The target is a kelch-type beta-propeller protein of the galactose oxidase/kelch family, from the ciliate group Oligohymenophorea. The sequence used here may be a single domain of it.

Target sequence: MHSDRDELAVTLGNDNCLYAIGGFGGENQTSLDSAERFNLKTLKWEKIASMNVKRRALTAVCLPDGIYAIGGFDGQNYLSSVEKYDENLNKWIFLSPLNHPRCTFSSIISPDFKYIYAIGGFNNRPLDTVERYSVVTENWEVINIMPNKRFMHNCILIQQQVYSNQNSPYIYKENY

Starting design, a 71-residue minibinder: MRRSRRIFFGAAWIPKSELSELPEYVRAAVRAVLRRPSLRGFDESDVTVDVDPVEEGPDAVLFAFTIDVER

The site is made of strands and loops, roughly from target T104 to C155. It mixes greasy side chains such as I108, Y117 and I119 with charged ones such as R132. At the start, binder F9 lies over target G120 and G121, binder W13 and L62 meet target I108 and Y117, and binder E55 forms a salt bridge with target R132.

All structures and binding outcomes here are computed predictions, and none has been measured.

## Position 52

Following the replacement of D with N at position 52, in the binder's second strand, predicted binding is enhanced. The aspartate only grazes target M146, while the asparagine rests against target I145. The pose shifts, bringing binder P53 against target F151. A neutral amide probably suits these nonpolar neighbors better than a charge does. This variant becomes the working design.

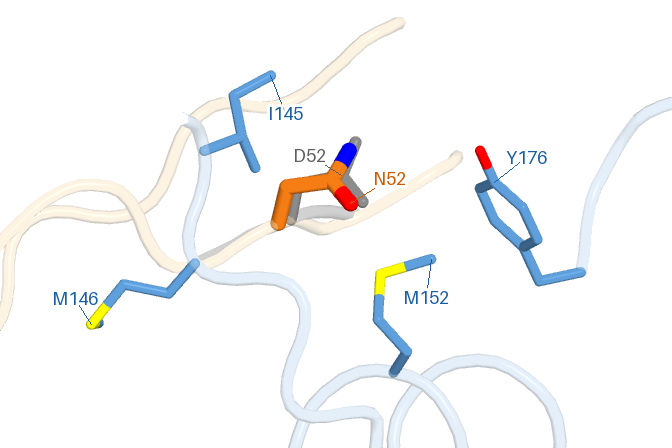
D to N at position 52 near target I145 and M146, with the old side chain gray, the new one orange and target residues blue. Dashes in these pictures mark polar contacts in a single prediction; the description keeps to bonds found in a majority of the models.

## Positions 11, 23 and 30

A to V at position 11, P to R at 23 and V to T at 30 are together strongly unfavorable for predicted binding. In the first strand, V11 presses on target S106, I108 and I119, which alanine only brushes. In the helix, R23 gains a faint contact with target N154, and position 30 still has no steady partner. The pose shifts, and no single replacement can be blamed.

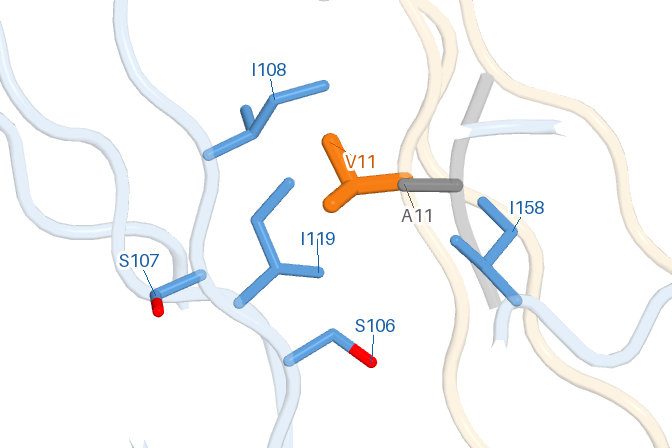
A to V at position 11 near target S106, I108 and I119, with the old binder overlaid on the new pose.

## Position 70

With E to A at position 70, the binder is predicted to bind about as strongly as before. The pose shifts, but neither residue at this third-strand position holds on to the target. The working design keeps E70.

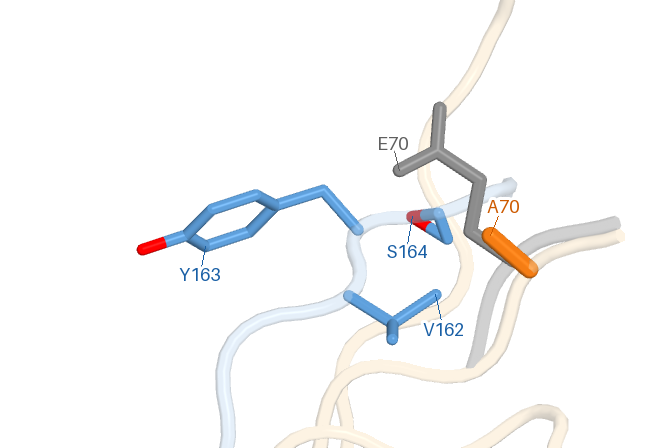
E to A at position 70 near target V162, Y163 and S164, with the old binder overlaid on the new pose.

## Position 50

The variant with D to N at position 50 roughly keeps the modelled binding strength of the working design. Neither side chain, here in the second strand, has a steady partner in these poses. A shift brings binder V26 against target I158 without clear benefit, and D50 stays.

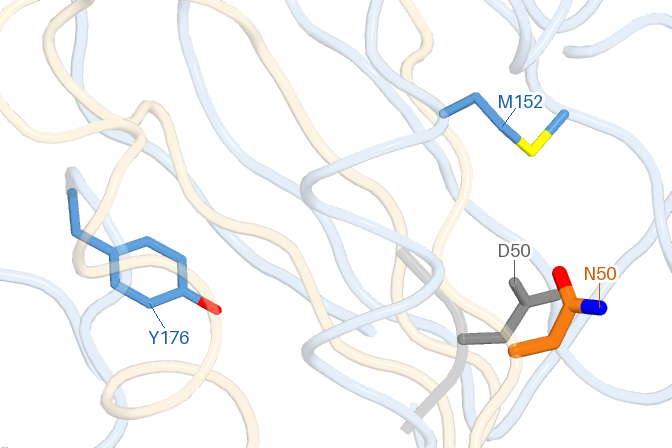
D to N at position 50 near target M152 and Y176.

## Position 53

In the computed complex, the variant with P to V at position 53 binds more favorably than the working design. Both residues share a backbone hydrogen bond with target M146, but the proline leans on target M146 and F151, whereas the valine meets target N148 in a different pose. Valine suits strands far better than proline does, which may help the binder lie along the target's backbone. V53 joins N52 in the working design.

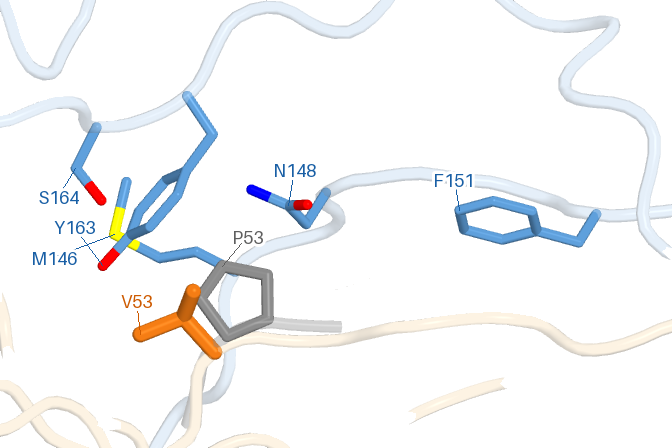
P to V at position 53 near target M146, N148 and F151.

## Position 55

E to D at position 55 is expected to leave the binder much less able to bind. Aspartate keeps both the hydrogen bond to target Y117 and the salt bridge with target R132. However, the pose shifts, and further back along the strand, binder V47 and V49 lose backbone hydrogen bonds to target H153 and F151, while binder T48 leaves target R150. The shorter side chain may reach its partners only by pulling the strand out of place.

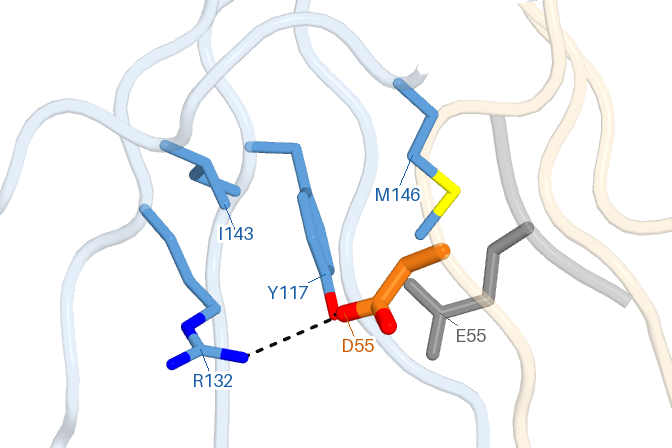
E to D at position 55 near target Y117 and R132.

## Position 68

Following D to E at position 68, predicted binding is essentially unaltered. The pose shifts, but neither acid engages the target from this part of the third strand. D68 is retained.

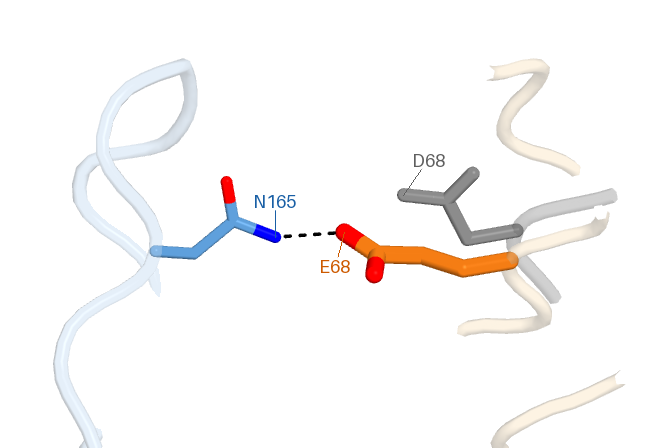
D to E at position 68 near target N165.

## Position 60

A to W at position 60, in the third strand, is unfavorable for predicted binding. Like the alanine, the tryptophan finds no steady partner, although binder L22 reaches target F151 as the pose shifts. The contacts do not explain the loss.

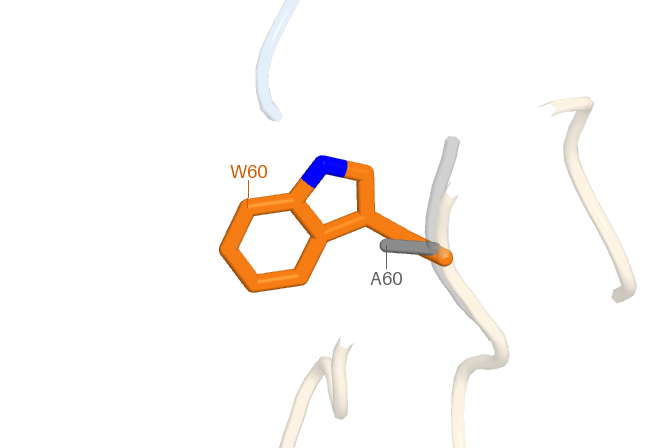
A to W at position 60, with no target residue close enough to draw.

## Position 38

With S to R at position 38, the binder is expected to bind about as strongly as before. This loop position makes no lasting target contact with either side chain, so the added charge appears to go unused. S38 remains.

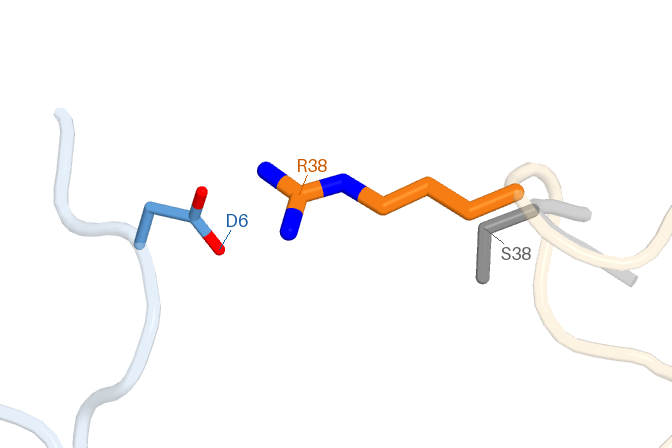
S to R at position 38 near target D6.

## Position 63

The variant with F to D at position 63 loses a great deal of modelled strength against the working design. The third-strand phenylalanine only skims target N148, and the aspartate gains a salt bridge with target R150. Yet the pose shifts, binder F9 leaves target G121, and binder P23 and V26 leave target F151. The ring may support the binder's own fold, a job a charged group would do poorly.

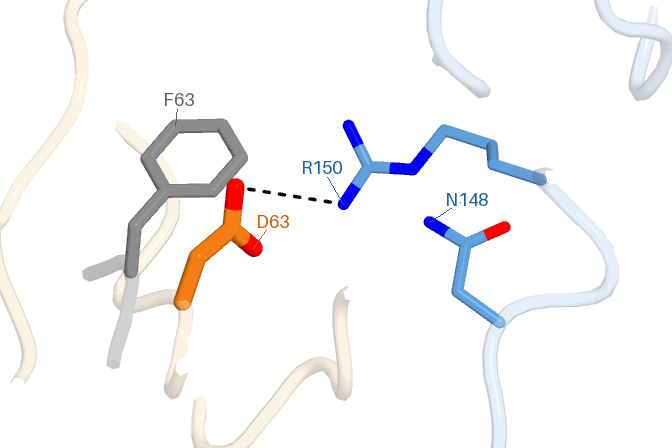
F to D at position 63 near target N148 and R150.

## Position 50 again

In the model, the variant with D to S at position 50 binds less favorably than the working design. In the pose adopted since V53 arrived, D50 forms a salt bridge with target R150, whereas serine only brushes target K149 and R150. Binder R36 gains target Y176, but P23 and V26 lose target F151, and V51 loses its backbone bond to target N148. The charge seems to matter once it has a partner, which it lacked when asparagine was tried.

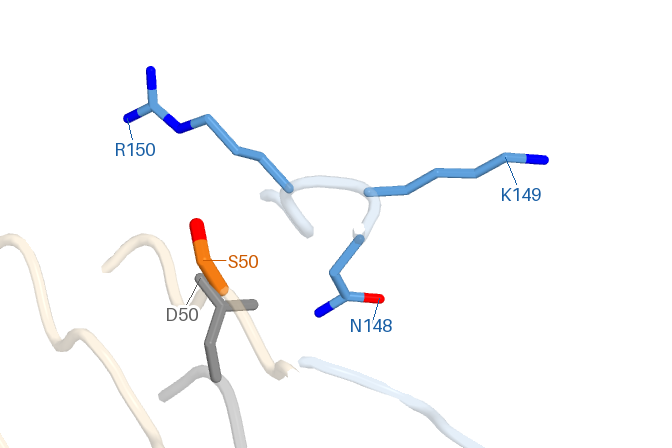
D to S at position 50 near target N148, K149 and R150.

## Positions 48, 51 and 52

T to Y at position 48, V to Y at 51 and N to W at 52 are expected to leave the binder less able to bind. In a different pose, neither tyrosine holds the target. Position 48 gives up target R150 and M152, and position 51 gives up target N148, K149 and F151. W52 trades target I145 for M146, P147 and a hydrogen bond to N144. Three large rings may be too much for this closely paired strand, though their separate effects are unknown.

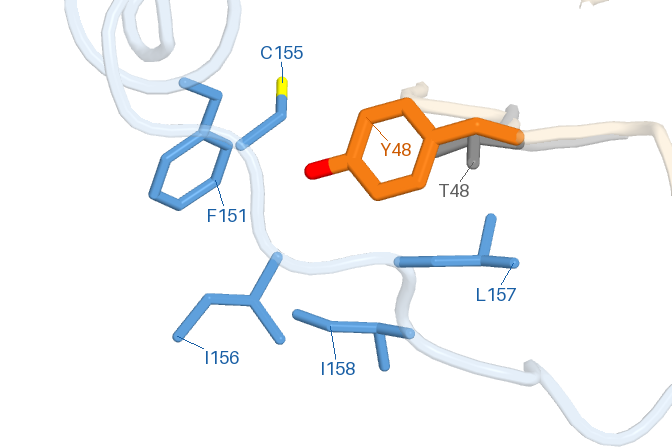
T to Y at position 48 near target F151, C155 and I156, with the old binder overlaid on the new pose.

## Position 62

Following L to I at position 62, predicted binding is sharply reduced. Leucine reaches from the third strand to both target I108 and Y117, while isoleucine keeps only Y117. As the pose shifts, binder A11 meets target I108, but binder W13 loses target Y117. The two side chains are the same size, so branching closer to the backbone probably spoils the fit.

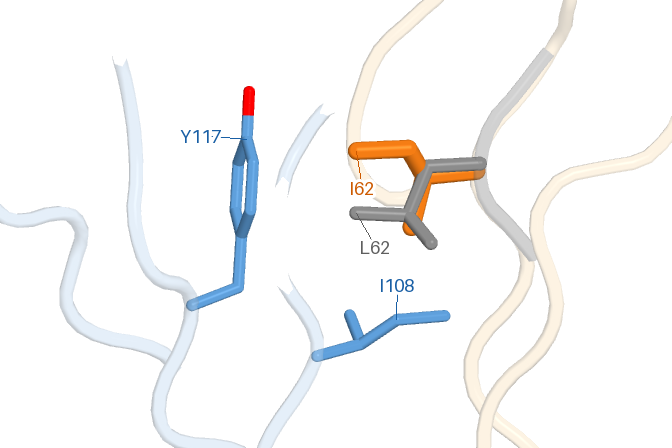
L to I at position 62 near target I108 and Y117.

## Position 51

V to D at position 51 is unfavorable for modelled binding. Valine lies against target K149 and F151 and makes backbone hydrogen bonds with target N148 and K149. Aspartate ends up in a different pose, just grazing target M152 and H153. As tyrosine also lost these contacts, a compact nonpolar residue seems the best fit.

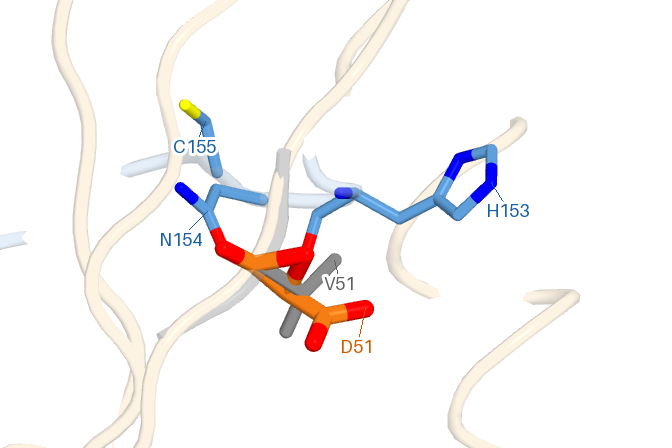
V to D at position 51 near target H153, N154 and C155, with the old binder overlaid on the new pose.

## Position 11

With A to D at position 11, the binder is predicted to bind more weakly. Where alanine touches lightly, aspartate hydrogen bonds to target S106 and presses against target I108 and I119. Binder E44 gains target Y176, but binder E55 loses its hydrogen bond to target Y117. Burying a charge between two isoleucines is probably costly, and the earlier valine variant is consistent with there being little room.

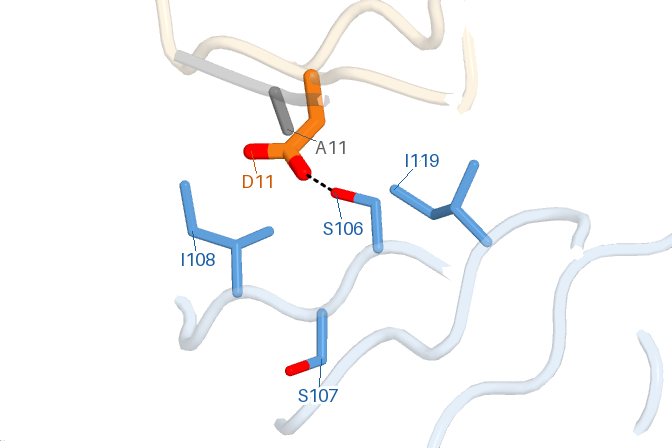
A to D at position 11 near target S106, I108 and I119.

## Positions 9, 57 and 60

The variant with F to W at position 9, G to Y at 57 and A to W at 60 gains predicted strength over the working design. W9 keeps target G120 and G121 and extends to I119 and P126. Y57, where glycine had no steady contact, covers target S110, P111 and D112 and hydrogen bonds to D112. W60, previously without a partner, now rests on target P111, and binder L22 gains target F151.

Flat rings plausibly suit these glycine and proline surfaces. No replacement can take sole credit, and W60 alone was unfavorable. All three enter the working design.

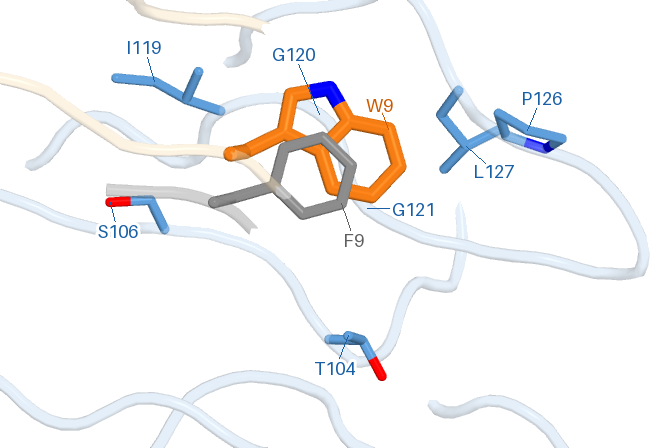
F to W at position 9 near target I119, G120, G121 and P126.

## Positions 7, 49 and 57

In the computed complex, the variant with I to V at position 7, V to L at 49 and Y to F at 57 binds far less favorably than the working design. The pose is different, and the shorter V7 nearly loses target P126. L49 swaps a backbone hydrogen bond with target F151 for one with target Q159. F57 stays on the target's S110 to D112 loop and adds Y115, but has no hydroxyl to bond with D112. Any of these could contribute.

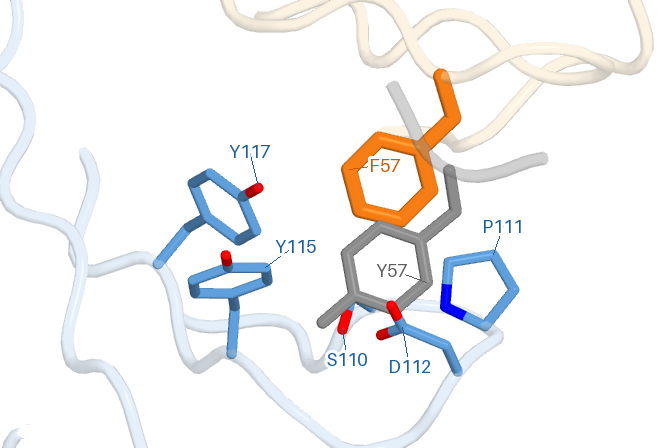
Y to F at position 57 near target S110, P111, D112 and Y115.

## What this target wants

The best design carries W9, N52, V53, Y57 and W60. It has a confidently modelled interface and is predicted to bind far better than the starting design.

Final sequence: MRRSRRIFWGAAWIPKSELSELPEYVRAAVRAVLRRPSLRGFDESDVTVDVNVVEEYPDWVLFAFTIDVER

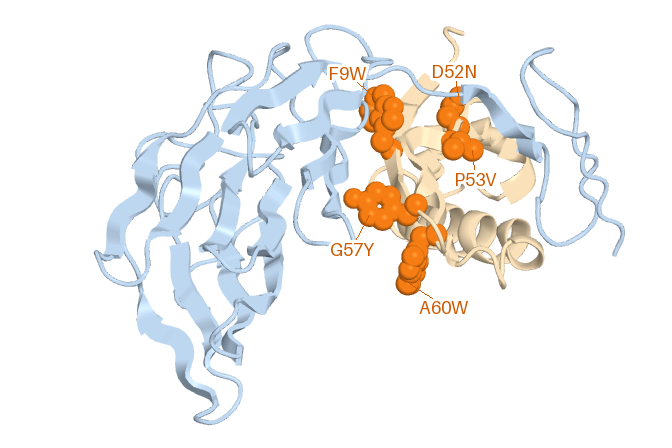
The final complex, with the target pale blue, the binder pale orange and side chains that differ from the start as orange spheres.

The predictions favor a binder strand that pairs with the target's backbone, through V49, V51 and V53 against target M146 to F151. Modest side chains suit this stretch, including a neutral N52 beside target I145. Two acids anchor it: D50 at target R150, and the longer E55 at target R132.

They also favor a closely fitted nonpolar patch, with W13 and L62 on target I108 and Y117, and a small A11 nearby. As a group, W9, Y57 and W60 add aromatic cover on the target's loops, alongside I7 on target P126, while binder helix residues 22, 23 and 26 cover target F151.

The models argue against proline at 53, acids at 11, 51 or 63, several bulky rings in the paired strand, and even the conservative swaps to aspartate at 55 or isoleucine at 62. Positions 38, 68 and 70 tolerate the replacements tried.